The target is proteasome chaperone 4 from Nakaseomyces.

Target sequence: MSQIVVDGLLVRVDCDVEDGVKSPISLNLCLSGDEELKSSRLECYYYTIMGRKDDVLGIPLRDTSSDWIRDLARLCATMITKKYNKPCYVTISTVGENNFQASTIPLLAAVKEHVATLVN

Starting nanobody, numbered sequentially along the chain: QVQLQESGGGLVQPGGSLRLSCSASGSISSFKLMGWYRQALGKQRELVANINSGGSASYIDSVKGRFTISRDNAKNMVYLQMNSLKPEDTAVYFCNASERGYVLIGSSTDYWGQGTQVTVSS

Folding the sequences together gives this model.
Amino acid sequence: MSQIVVDGLLVRVDCDVEDGVKSPISLNLCLSGDEELKSSRLECYYYTIMGRKDDVLGIPLRDTSSDWIRDLARLCATMITKKYNKPCYVTISTVGENNFQASTIPLLAAVKEHVATLVN
Amino acid sequence: QVQLQESGGGLVQPGGSLRLSCSASGSISSFKLMGWYRQALGKQRELVANINSGGSASYIDSVKGRFTISRDNAKNMVYLQMNSLKPEDTAVYFCNASERGYVLIGSSTDYWGQGTQVTVSS
């Protein structure tokens, strides 16, 4: 498990990659402000696959009232599917409050760096 | 290539204060994010406080109201004022600098100091 720090946000990152040409990548993000490792609540669950003509197709499997969390899940999943040509599941959970926000661009860059160490 | 050096650690009684300093060997104006992290024996390194280039600071909940991070670009210094210290604050404290605006803990692409020990014990 790895941790990302952006602004005042702590993100625990878990990424699972299986062998196989079309095996999915699973990315789990847990957002916290430094709360103890209490029970997390699932906020968003997003799935992407590569479509025709290099389009990425995405489906929210569990939606959230937070536009920022929904967009983060979609952007992470889309980025991973496009880069690796694999299906991607992204879950985003929170500990404590669910109104977290942070700078999205550096957070995406951090996720990209982490996943790259696992997929090659 | 910038080098970071921490100082100001030591032994202090509960309720006491310490001021940590982080000196950079070069300009810190290019670092989008600087911060203090700590690692207690047998635990993972964790964020304590960070400050962006605009001077906006963030803190973990357990130190809010007790710790203050500050940044002096003219002197290439970052400080951590630590008040009302508790035994659970005992750790090695590390200074970090990031040009990228994020920290991936354990990554070698950021600049880290060697650490300074803070021990809070009666």

All structures and outcomes here come from computation, and none has been measured experimentally.

## Variant 1: I105W/T109S

The CDR3 swaps I105W/T109S are predicted to improve binding. Binder I105 pairs its backbone with Q3 in a target strand and rests against target Q3 and V5. Tryptophan keeps all this and adds hydrogen bonds to target S2 and Q3, while binder L104 picks up target I4 and binder D61 stops packing against target D34. T109S gives up only a glancing contact with target E113, so the larger ring is the likelier contributor, though neither swap is tested alone. This variant becomes the parent sequence.

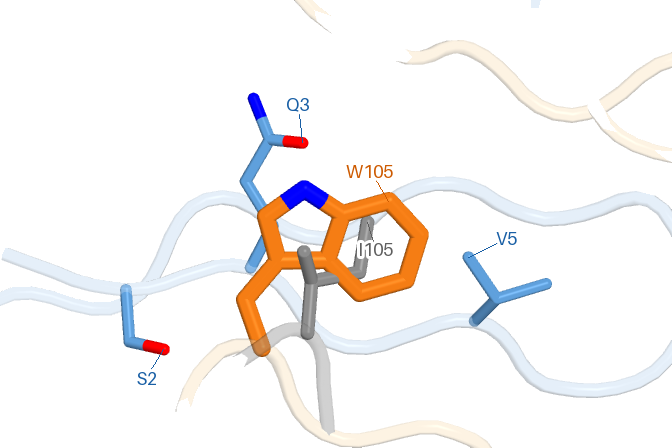
I105W beside target S2, Q3 and V5, with the old side chain gray, the new one orange and target residues blue. Here and below, any dashes link polar atoms that lie close in one sampled model; the text follows the consensus of the predictions, so the two can differ.

## Variant 2: L33Y/S107G

With L33Y/S107G, computed binding goes down sharply, and the model cannot place the nanobody reliably. In the parent, CDR1 residue L33 grazes target V5, and CDR3 residue S107 hydrogen-bonds to E113 on the target helix. Glycine removes that hydroxyl and may loosen the loop, while tyrosine may crowd the strand.

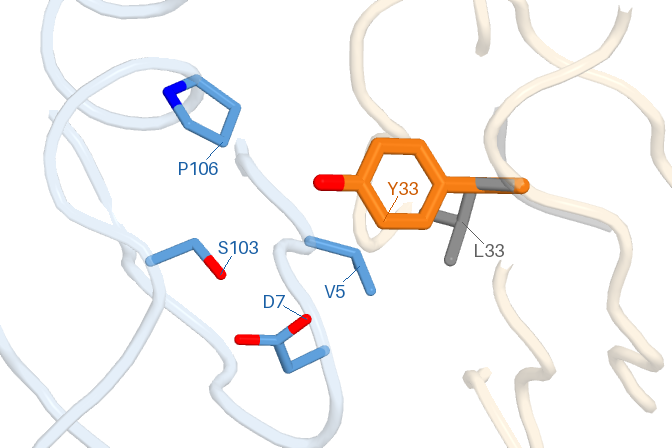
L33Y, overlaid on the parent's pose, near target V5, D7 and P106.

## Variant 3: R100M/G101M/S107Y

R100M/G101M/S107Y scores far below the parent. No dependable complex emerges, leaving only the old contacts to reason from. Binder R100 forms a salt bridge with target E113, and binder S107 hydrogen-bonds to the same glutamate, so two of its polar partners change at once. Methionine also adds bulk where binder G101 lies just against target V6 and P106.

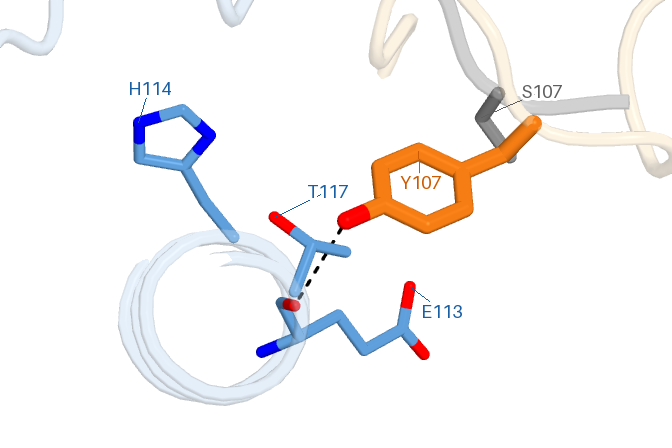
S107Y with target E113, H114 and T117.

## Variant 4: N50K/V103I/L104I

N50K/V103I/L104I brings a large predicted loss, with the binding mode left uncertain. CDR2 residue N50 hydrogen-bonds to the backbone of target D7, a short reach that lysine may overshoot. In CDR3, V103 pairs backbones with target V5, and L104 nestles against target I4, E113 and H114. Isoleucine keeps both positions hydrophobic, but its shape may fit poorly where strand meets helix.

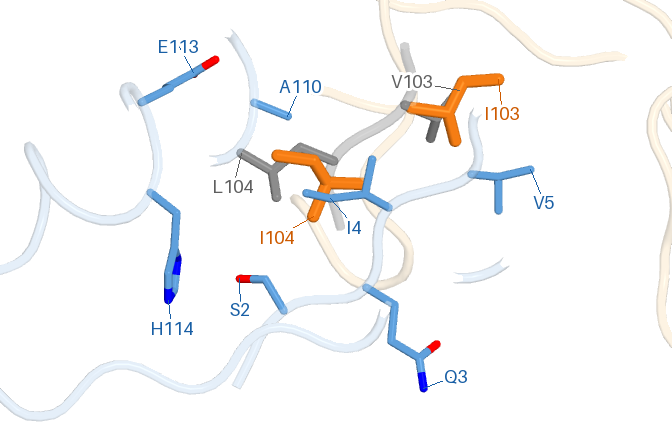
V103I and L104I among target I4, V5, E113 and H114.

## Variant 5: L33P/G101P

By the model, L33P/G101P is less likely to bind. Binder P101 leans on target P106 more than glycine does, but binder P33 loses leucine's light touch on target V5. Elsewhere, framework L47 comes off target V5, and binder N50 loses its hydrogen bond to target D7. These distant losses suggest that the rigid prolines shift how the nanobody sits.

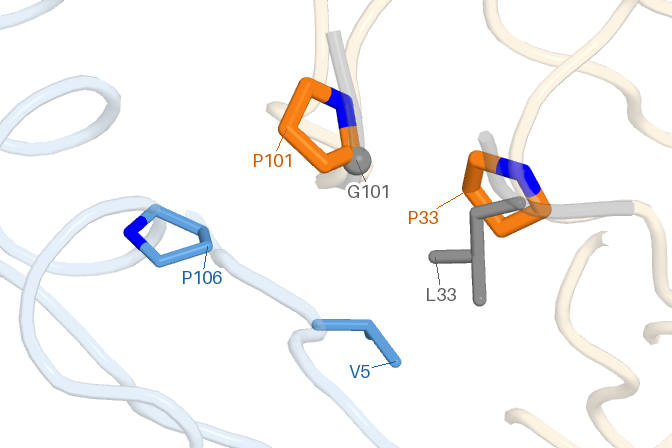
G101P and L33P with target V5 and P106.

## Variant 6: S58G/R100Y/V103A

S58G/R100Y/V103A is predicted to impair binding severely and yields no trustworthy arrangement. The swaps remove the CDR2 serine side chain lying against target D7 and the charge paired with target E113. Alanine at binder position 103 could still pair backbones with target V5, but it favors strand geometry less than valine does, which may contribute.

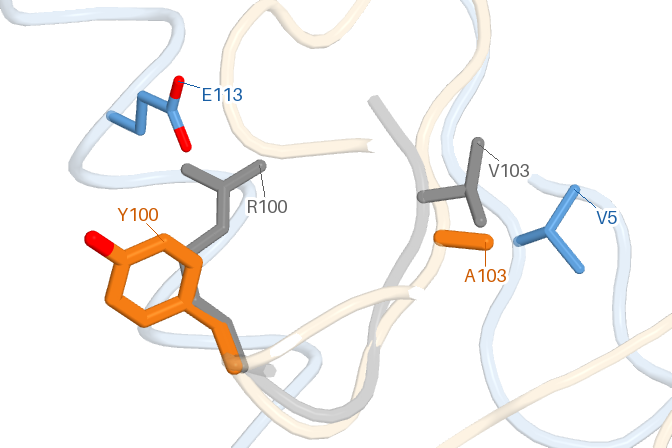
R100Y and V103A, overlaid on the parent's pose, with target V5 and E113.

## Variant 7: S58Y/Y102V/V103W

Computed binding falls steeply for S58Y/Y102V/V103W, which has no well-defined position on the target. Binder Y102 normally covers P106, A109 and A110 of the target helix and hydrogen-bonds to its E113. Valine offers neither that breadth nor the hydroxyl. The new rings at binder positions 58 and 103 may also be hard to accommodate together.

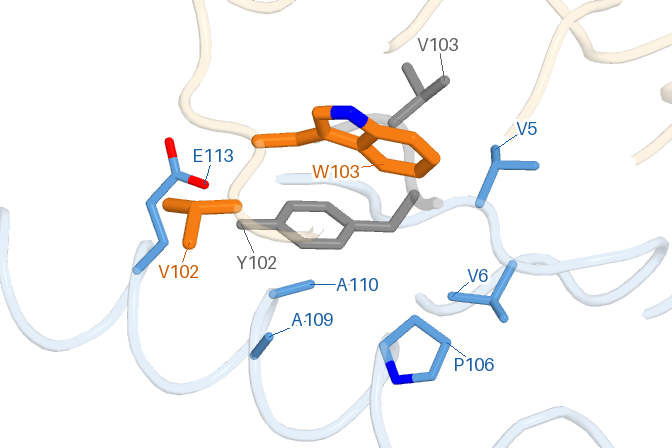
Y102V and V103W, overlaid on the parent's pose, near target V5, P106, A109, A110 and E113.

## Variant 8: S58G/G101H

S58G/G101H scores far below the parent, and its placement is too uncertain to read contacts from. Binder G101 only brushes target V6 and P106, so its value may lie in its small size or in the backbone angles it allows CDR3. Removing the side chain of binder S58 from target D7 could matter as well.

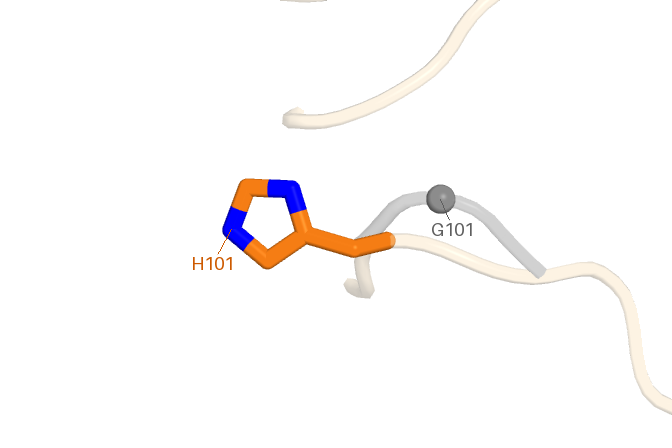
G101H, with no target residue close enough to be drawn.

## Variant 9: N50D/R100Q

N50D/R100Q leaves computed binding essentially unchanged. Binder D50 hydrogen-bonds to the backbone of both target D7 and G8 and sits against D7. Binder S58 gains a bond to that D7 backbone, and binder D61 returns to target D34. Meanwhile, glutamine at binder position 100 loses the salt bridge and only skims target P106 and E113. Gains and losses may cancel, or both may be small, and the parent sequence stays as it is.

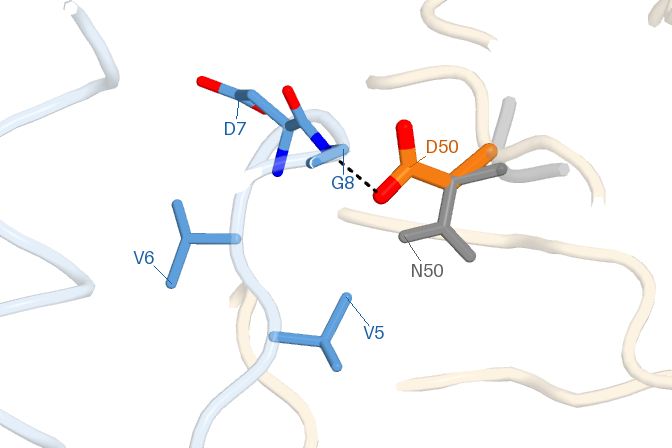
N50D beside target V5, V6, D7 and G8.

## Variant 10: L104D/S107D

L104D/S107D is a large predicted loss, and the model finds no convincing complex. Binder L104 and S107 both contact target E113, so the swaps would put two carboxylates beside a third. Repulsion is a plausible cause, compounded by losing leucine's packing against target I4 and H114.

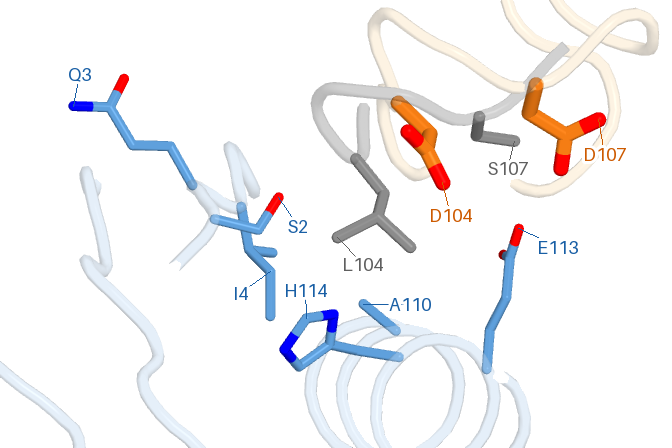
L104D and S107D, overlaid on the parent's pose, near target I4, E113 and H114.

## Variant 11: S58L/Y102G

The model rates S58L/Y102G much less likely to bind and cannot settle on an orientation. Glycine strips away the binder ring that spans target P106, A109 and A110, along with its bond to target E113. That seems the main cost, although a nonpolar leucine beside target D7 may add to it.

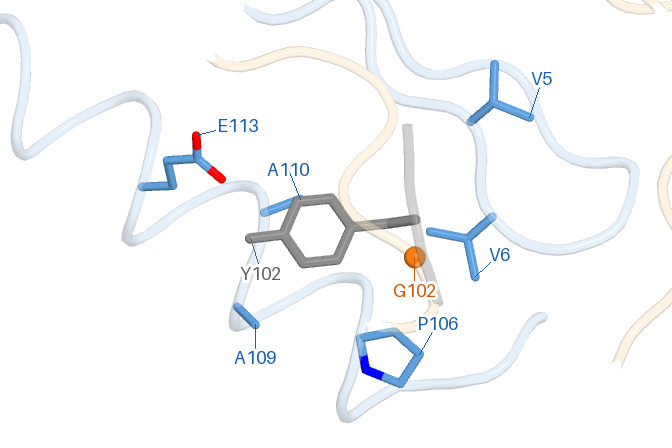
Y102G, overlaid on the parent's pose, with target P106, A109, A110 and E113.

## Variant 12: S58Y/Y102F

S58Y/Y102F scores below the parent. Binder F102 keeps the packing on the target helix but cannot hydrogen-bond to its E113. Binder Y58 contacts target G8 instead of D7, and framework L47 leaves target V5. The loss is milder than in variants with valine or glycine at binder position 102, which is consistent with both ring and hydroxyl contributing, though the accompanying swaps blur the comparison.

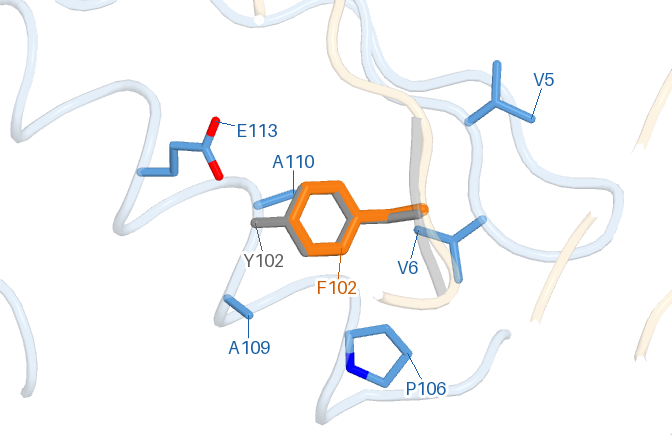
Y102F against target P106, A109, A110 and E113.

## Variant 13: S58H/S108P

With S58H/S108P, computed binding goes up. Binder H58 lies against both D7 and G8 of the target loop, where serine reaches only D7. Binder position 108 makes no lasting target contact before or after, although proline could help by stiffening CDR3. Either swap may be responsible, and both join I105W/T109S in the parent sequence.

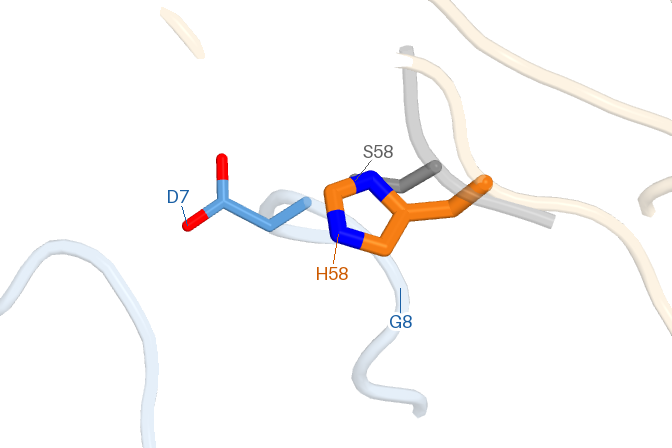
S58H beside target D7 and G8.

## Variant 14: S56K/R100H/D110N

S56K/R100H/D110N gives a predicted gain. Binder positions 56 and 110 have no steady hold on the target in either form, and H100 trades the salt bridge to target E113 for a faint contact. The backbone of framework S62 gains a hydrogen bond to target D34, but the contacts at the swapped sites do not explain the result. All three swaps are carried forward.

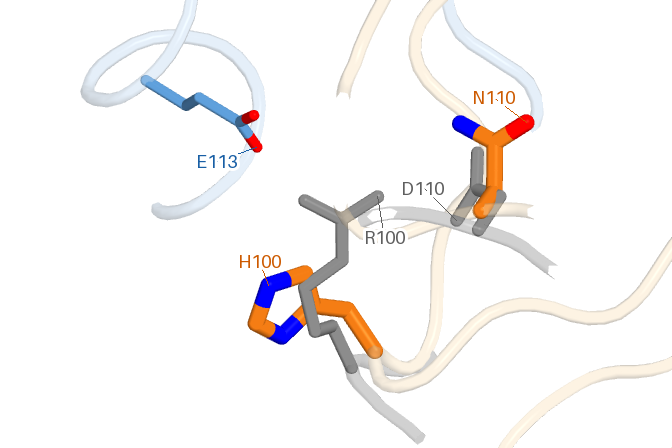
R100H and D110N with target E113.

## Variant 15: G101R/Y102H

G101R/Y102H is predicted to impair binding greatly. Binder H102 still touches target A109 and A110 and bonds to target E113, but it exchanges packing on target P106 for a hydrogen bond to that residue's backbone. Binder R101 now lies against the proline instead. With so much retained, the contacts hardly account for the size of the loss; strain from replacing glycine is one possibility.

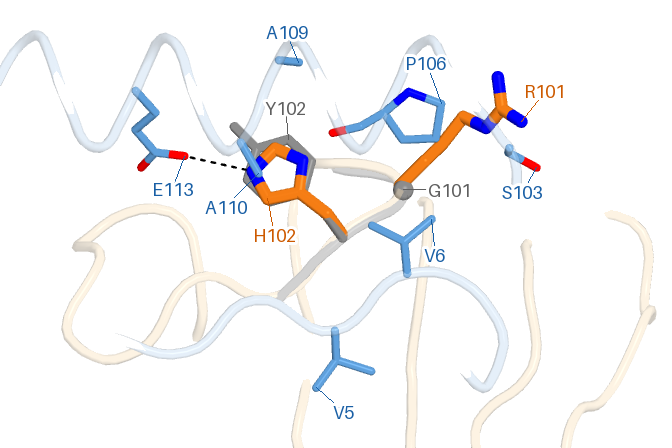
Y102H and G101R near target V6, P106, A109, A110 and E113.

## What the target wants

The best design carries S56K/S58H/R100H/I105W/S108P/T109S/D110N. It scores far above the start, with a confidently modelled interface.

Final sequence: QVQLQESGGGLVQPGGSLRLSCSASGSISSFKLMGWYRQALGKQRELVANINSGGKAHYIDSVKGRFTISRDNAKNMVYLQMNSLKPEDTAVYFCNASEHGYVLWGSPSNYWGQGTQVTVSS

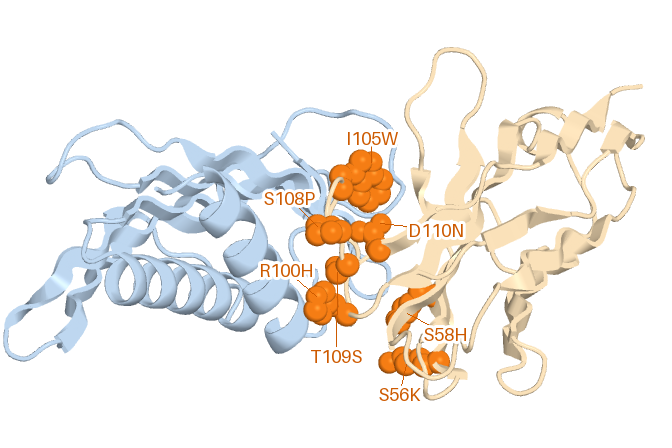
The whole final complex, with the target pale blue, the binder pale orange and side chains that differ from the start as orange spheres.

The predictions favor a CDR3 that pairs with the target strand while covering the neighboring helix. Binder V103 and W105 supply backbone bonds to target V5 and Q3, with the large aromatic lying over both. Binder position 104 suits a leucine against target I4, E113 and H114. Position 102 suits tyrosine, with its ring on target P106, A109 and A110 and its hydroxyl on target E113, which the small, polar binder S107 also engages.

In CDR2, the model favors a short hydrogen-bonding side chain at 50 and accommodates histidine at 58, both facing the target's D7–G8 loop. Framework I60, D61 and S62 meet target D34, despite the like charges of the two aspartates. The salt bridge from binder position 100 appears dispensable.

Since swaps always come in groups, the cautions are inferences. The predictions disfavor replacing binder G101 or Y102, disturbing binder L33, V103, L104 or S107, and bringing acidic side chains up to target E113.